# Substitutions in a nanobody directed against a Bacillaceae sporulation protein

A surface that mixes hydrophobic and charged groups poses a chemical problem: a binder must cover nonpolar atoms without stripping water from polar groups that it cannot pair. The site considered here, formed by strands and loops of a Bacillaceae sporulation protein, is such a surface. Nothing was measured experimentally; all structures and binding effects were computational predictions.

Target sequence: MFKKCLHLLKIGSTNVDLVLDAYEYKSGELVTGYFEIKGGKLNQKIKRLECDLILKDTNTKKKQGIESATTILMTKTINSSEVTKIPFKYIIPTELQSTSKDFIYLFQTKIIFHDNLRDMDYDEIKICS

Starting nanobody sequence: QVKLEESGGGLVQAGGSLRLSCAASERPIGILRMAWFRQAPGAEREFVAVIRTIRGRTYYADSVKGRFTISRDNAKVTVYLQMNNLKREDTAVYFCAVSTDFNDDVGPSDFDYWGQGTQVTVSS

The predicted pose of the binder on its target:
């Protein structure tokens, strides 16, 4: 729900989405997928793409970075209405606890442009025992 | 809020060994770094060693590298410091500290919760 509202608020700007091959994993498992970057009305020069694994406390709603999953430095300009896909691979740490009612895991994806504008996306995953 | 309890301090002869332990009062899901600091009389608190709870990477102050080993128990929120070949300059109060950040900074201000400290005294 919240994710869809953010997309509507960014009409006309470049956006990023992480597309995963699965959304349930065991610790130690390889996550695969890709980042999908869709150009807006204007060309924008990408500075970098960051993806962090985030822990979110479901009671307090506080988010805490656990680990940087990837950082990609770029000098690519994404043209209006262009779609670009960048592969994503990440091995889930073996030390993570299984998802519970008290917390959830998210990938936080940020795309940072040279004009200091940003776009951000969250993708929930479940870590099973 | 996390409460930390250190143990294992004491008096030891130079060249000897001690093992410090630090247990957290609860299993805080968000603890990402566990560390030891020390403070000698009249000195500032200085970094000794840190271990990450994810991937298990460790980092040591140059003064203790090769002599001290930090480790943790995966089943418990407990961190250990094995101190070998102790020297008189290792005499200090040793503090356990934990952090909810995954960054690499190891200043005292980069750690969120602290124990009360345990005295280590290295004699002749």
């Amino acid at each position: 729900m919240f994710k869809k509202c953010l997309h509507l608020l960014k009409i006309g700007s470049t956006n990023v989405d992480l597309v995963l091959d699965a959304y349930e994993y065991k610790s130690g498992e390889l996550v695969t997928g890709y980042f999908e970057i869709k150009g807006g009305k204007l060309n924008q020069k990408i500075k970098r793409l960051e993806c962090d694994l985030i822990l979110k406390d479901t009671n307090t709603k506080k988010k805490q970075g656990i680990e940087s999953a990837t950082t990609i430095l770029m000098t690519k300009t994404i043209n209006s209405s262009e779609v670009t896909k960048i592969p994503f691979k990440y091995i889930i740490p073996t030390e993570l606890q299984s998802t519970s009612k008290d917390f959830i895991y998210l990938f936080q994806t940020k795309i940072i442009f040279h004009d200091n504008l940003r776009d951000m996306d969250y993708d929930e995953i479940k870590i099973c025992s | 809020q996390v409460k930390l309890e250190e143990s294992g301090g004491g008096l030891v002869q130079a060249g000897g060994s001690l093992r410090l332990s630090c247990a957290a009062s609860e299993r805080p899901i968000g603890i990402l770094r566990m560390a030891w600091f020390r403070q000698a009389p009249g000195a500032e608190r200085e970094f000794v060693a840190v271990i990450r709870t994810i991937r298990g990477r460790t980092y040591y102050a140059d003064s203790v590298k090769g002599r001290f080993t930090i480790s943790r128990d995966n089943a418990k929120v407990t961190v250990y410091l094995q101190m070998n070949n102790l020297k008189r300059e290792d005499t200090a109060v040793y503090f356990c500290a934990v952090s909810t950040d995954f960054n690499d900074d190891v200043g005292p201000s980069d750690f969120d919760y602290w124990g009360q400290g345990t005295q280590v005294t290295v004699s002749s």

Residues were numbered sequentially along each chain, not by an antibody scheme.

## The three binding loops across the site

Round 1 introduced L32→F in CDR1. In silico, affinity declined relative to the starting design, which was retained. Leucine had rested against target I66, whereas phenylalanine only grazed target L55. Binder I29 and I54 gained contacts with target D102 and I66, respectively, but I29 left target L55, and binder G30 lost its backbone hydrogen bond to target Q64. The larger ring probably displaced the loop.

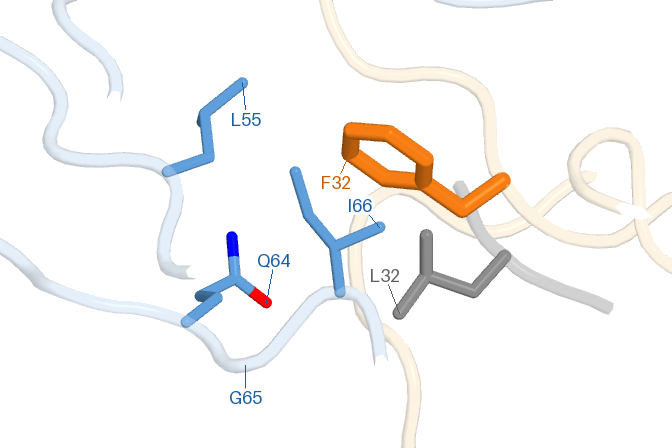
L32→F near target L55, Q64 and I66, with the old side chain gray, the new one orange and target residues blue. Only one of the repeated predictions is pictured each time, with dashes for its possible hydrogen bonds; some don't hold up in repeat predictions, and the text doesn't count them.

Round 2 combined I29→P in CDR1 with T100→R in CDR3. The predicted result was much poorer binding. I29 had covered target L55 and F103, and T100 had made a backbone hydrogen bond to target Q64; the variant could not be placed reliably. Either proline's backbone constraint or arginine's bulk and charge may have been responsible.

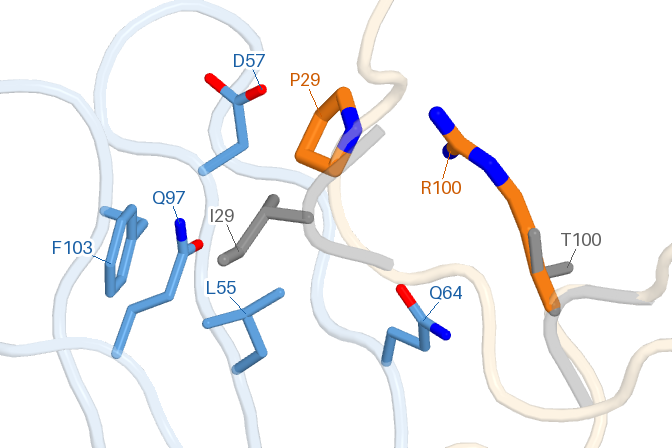
I29→P and T100→R, superposed on the earlier pose, near target L55, Q64 and F103.

Round 3 paired I29→V with F102→W in CDR3. The modelled expectation was essentially unchanged binding, and neither mutation was kept. Valine preserved the contacts with target L55 and F103. Tryptophan extended phenylalanine's footprint on target G65, I66 and E67 to D52 and S68, and binder I54 reached target I66, without evident benefit.

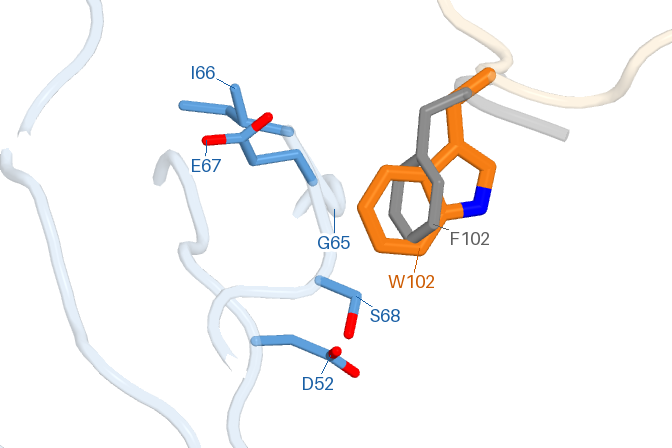
F102→W beside target D52 and G65 to S68.

Round 4 introduced R55→A and G56→K in CDR2. With the best design so far as the baseline, the pair sharply lowered predicted affinity. Binder R55 had formed a salt bridge with target E67, lain against P93, hydrogen-bonded to the I91 backbone and made a backbone hydrogen bond to E95; binder G56 had only brushed target E95. No dependable complex emerged, plausibly because alanine could not replace the arginine side chain, although the lysine may have contributed.

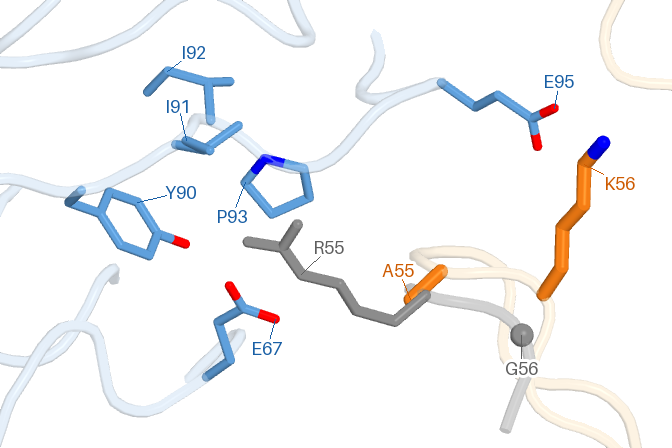
R55→A and G56→K near target E67, I91, P93 and E95.

Round 5 combined R27→S and G30→Q in CDR1 with I54→H in CDR2. Next to the best design so far, the variant was predicted to bind far worse. R27 had scarcely reached target Q97, G30 had bonded to target Q64, and I54 had lain against target P93 and E95. The new binding geometry was uncertain, and no single mutation could be blamed.

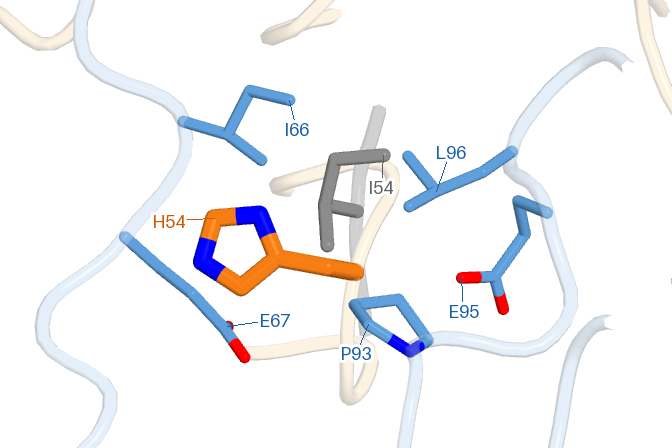
I54→H near target I66, P93, E95 and L96.

Round 6 tested F102→I. Computed affinity was on par with the best design so far, and phenylalanine stayed. Isoleucine gave up the ring's packing along the strand and only skimmed target I66 and E67, while binder I54 replaced binder L32 against target I66. The ring therefore appeared dispensable.

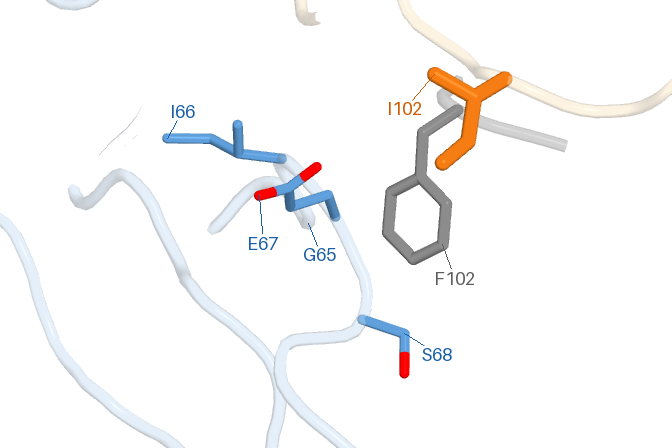
F102→I beside target G65 to S68.

Round 7 tested L32→D, and the prediction was much poorer binding. No credible arrangement was found for the variant. Leucine had covered target I66, where burying a carboxylate would probably have cost hydration without supplying a partner for the charge.

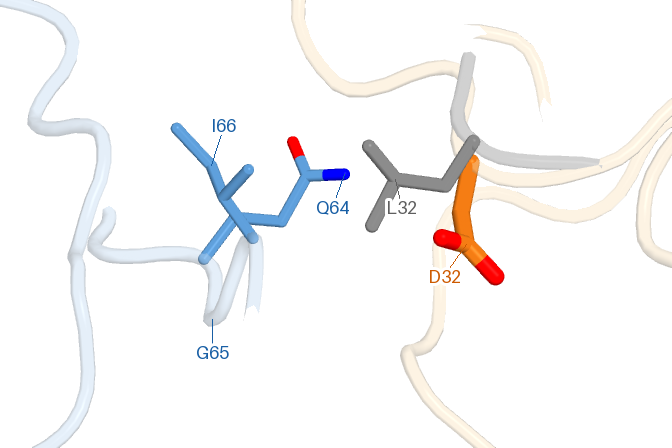
L32→D, superposed on the earlier pose, beside target Q64, G65 and I66.

Round 8 tested I54→A, which was expected from modelling to weaken binding greatly. Isoleucine's contacts with target P93 and E95 gave way to an ill-defined complex. Because the mutation only removed carbon atoms, nonpolar bulk appeared important here.

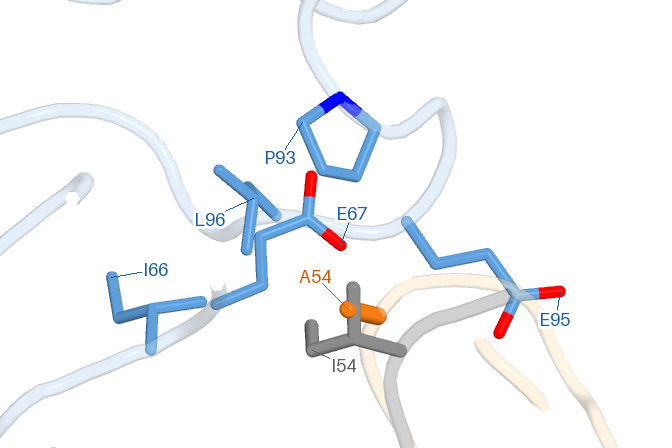
I54→A near target I66, P93, E95 and L96.

Round 9 reversed a charge with R55→E. Against the best design so far, this lowered predicted affinity steeply. The model settled on no clear binding mode. Glutamate would presumably have been repelled by target E67, and could not have donated arginine's hydrogen bond to the target I91 backbone.

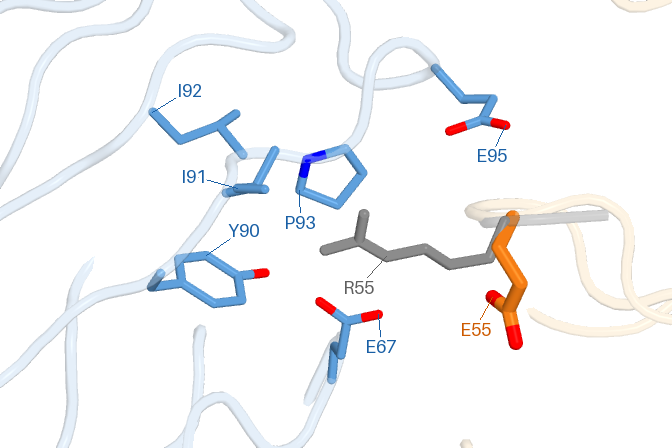
R55→E, superposed on the earlier pose, near target E67, I91, P93 and E95.

Round 10 tested I29→V alone. The variant was predicted to bind about as well as the starting design, which remained the best design so far. Valine kept the contacts with target L55 and F103 and added Q97, suggesting that isoleucine's extra carbon mattered little.

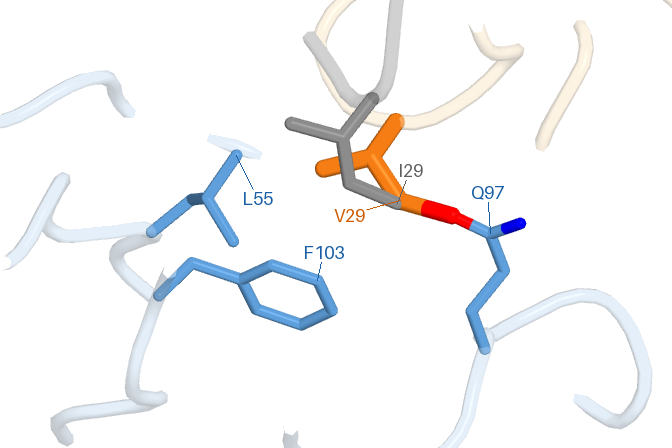
I29→V near target L55, Q97 and F103.

## CDR3, CDR1 and their surroundings

Round 11 introduced D101→S in CDR3. In silico, affinity improved over the best design so far, and the mutation was carried forward. Neither residue touched the target consistently, so contacts did not explain the gain. Removing a negative charge near a site with several acidic residues was one possible cause.

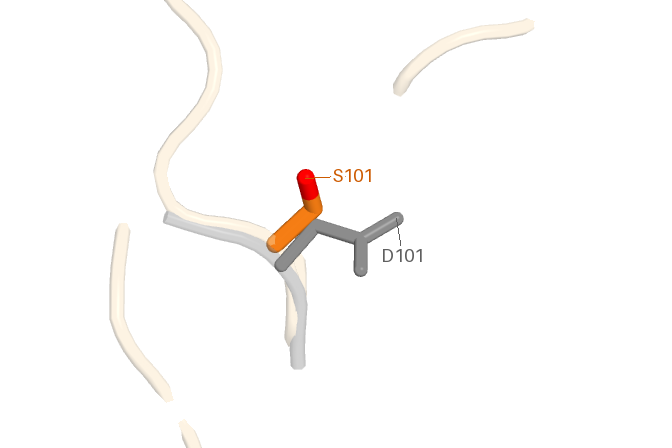
D101→S, with no target residue close enough to be drawn.

Round 12 combined I29→F and G30→L in CDR1. The predicted result was improved binding, and both were retained. Phenylalanine surrendered isoleucine's contacts with target L55 and F103 and only grazed Q64. Leucine kept glycine's backbone hydrogen bond to target Q64 while settling against target L55 and I66. This hydrophobic packing was a plausible source of the gain, although neither mutation was tested alone.

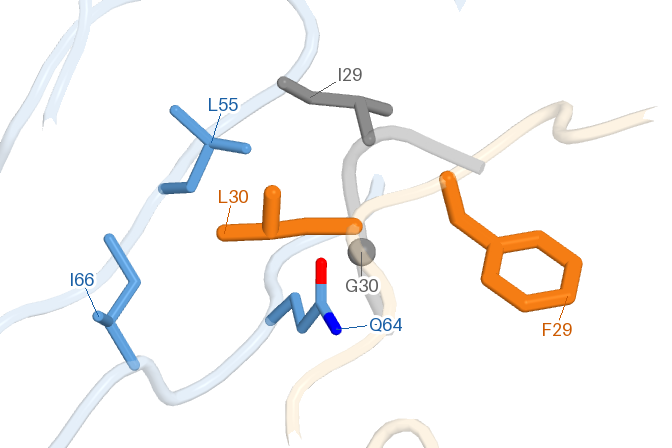
I29→F and G30→L near target L55, Q64 and I66, with the old binder superposed on the new pose.

Round 13 changed all three loops through P28→I, T53→K and T100→L. The set was expected to strengthen binding and became the best design so far. Proline had made no persistent contact, whereas I28 lay against target D57 and F103. K53, like threonine, only brushed target E95, and L100 preserved the backbone hydrogen bond to target Q64. Binder F29 also gained target L55, and binder I54 gained target I66. Broader nonpolar coverage may have helped, but the individual contributions were unresolved.

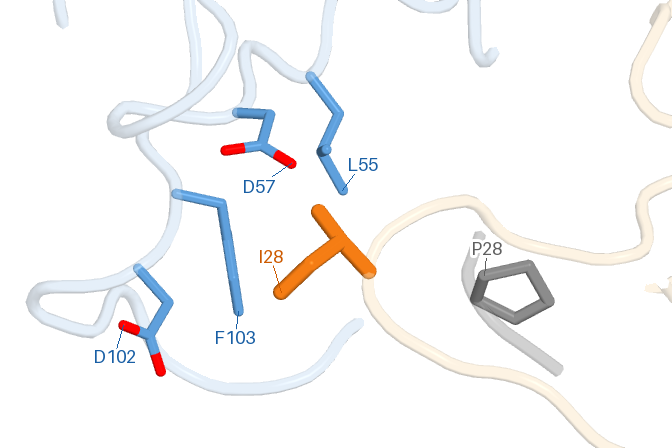
P28→I near target L55, D57, D102 and F103, with the old binder superposed on the new pose.

## The target strand from G65 to S68 and its neighbours

Round 14 tested F102→R. It kept predicted affinity at about the level of the best design so far and was not adopted. Phenylalanine had by then spanned target G65 to S68; arginine retained only E67 and formed a salt bridge with target D52. The ion pair may have offset the lost packing, or neither may have contributed much.

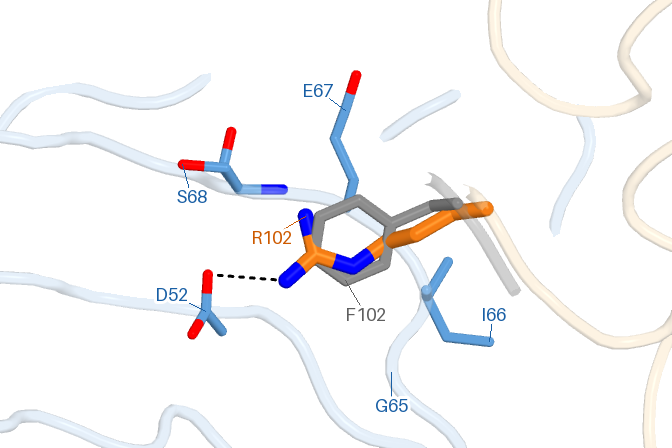
F102→R beside target D52 and G65 to S68.

Round 15 combined F29→S, I54→Y and F102→H. Next to the best design so far, the variant was predicted to bind far worse and was discarded. F29 had covered target L55 and K62 to Q64, whereas serine scarcely reached L55 and Q64. Binder I28 also lost target D57 and F103, and binder L30 lost target L55. Tyrosine kept target I66, P93 and L96 but exchanged E67 for E95, while histidine lost only target S68. The pattern suggested a loosening of CDR1, without identifying the mutation responsible.

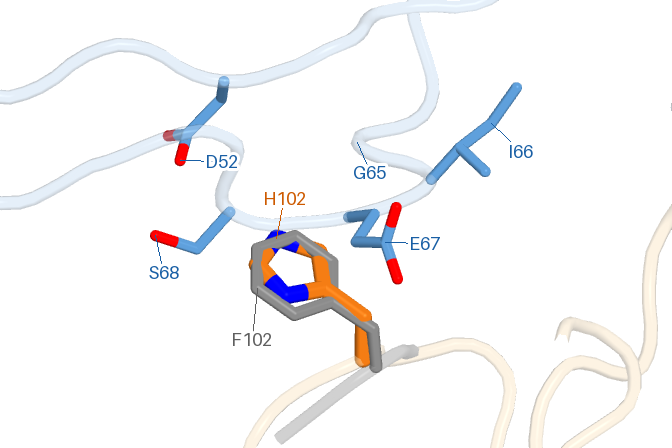
F102→H beside target D52 and G65 to S68.

Round 16 tested F102→Y. Computed affinity was on par with the best design so far, so phenylalanine was retained. Tyrosine preserved the contacts along target G65 to S68 and added a hydrogen bond to target D52, which may merely have replaced bonds to water.

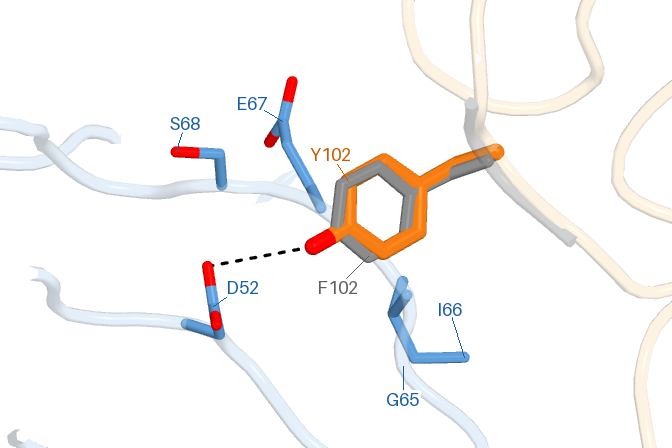
F102→Y beside target D52 and G65 to S68.

## The interface as a whole

The best design overall came from round 13 and carried P28→I, I29→F, G30→L, T53→K, T100→L and D101→S. It was predicted to bind far better than the starting nanobody, and its interface was modelled with confidence.

Final nanobody sequence: QVKLEESGGGLVQAGGSLRLSCAASERIFLILRMAWFRQAPGAEREFVAVIRKIRGRTYYADSVKGRFTISRDNAKVTVYLQMNNLKREDTAVYFCAVSLSFNDDVGPSDFDYWGQGTQVTVSS

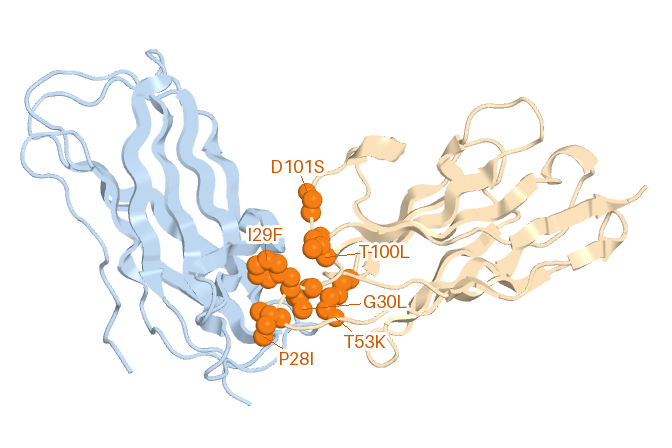
The final complex, with the target pale blue, the binder pale orange and side chains that differ from the start as orange spheres.

The predictions favored a hydrophobic CDR1, with binder I28, F29, L30 and L32 covering target L55, I66 and F103, and with backbone hydrogen bonds from binder positions 30 and 100 to target Q64. In CDR2 they favored isoleucine at 54, against target P93 and its neighbours, and arginine at 55, paired with target E67 and the I91 backbone. In CDR3, serine was preferred to aspartate at 101, while position 102 accepted aromatic, aliphatic and basic side chains without benefiting from added contacts.

The single changes that the predictions disfavored in the binder were phenylalanine or aspartate at 32, truncation to alanine at 54 and charge reversal at 55. Proline or serine at 29, glutamine at 30, histidine or tyrosine at 54 and arginine at 100 also warranted caution, although they appeared only within unfavorable combinations.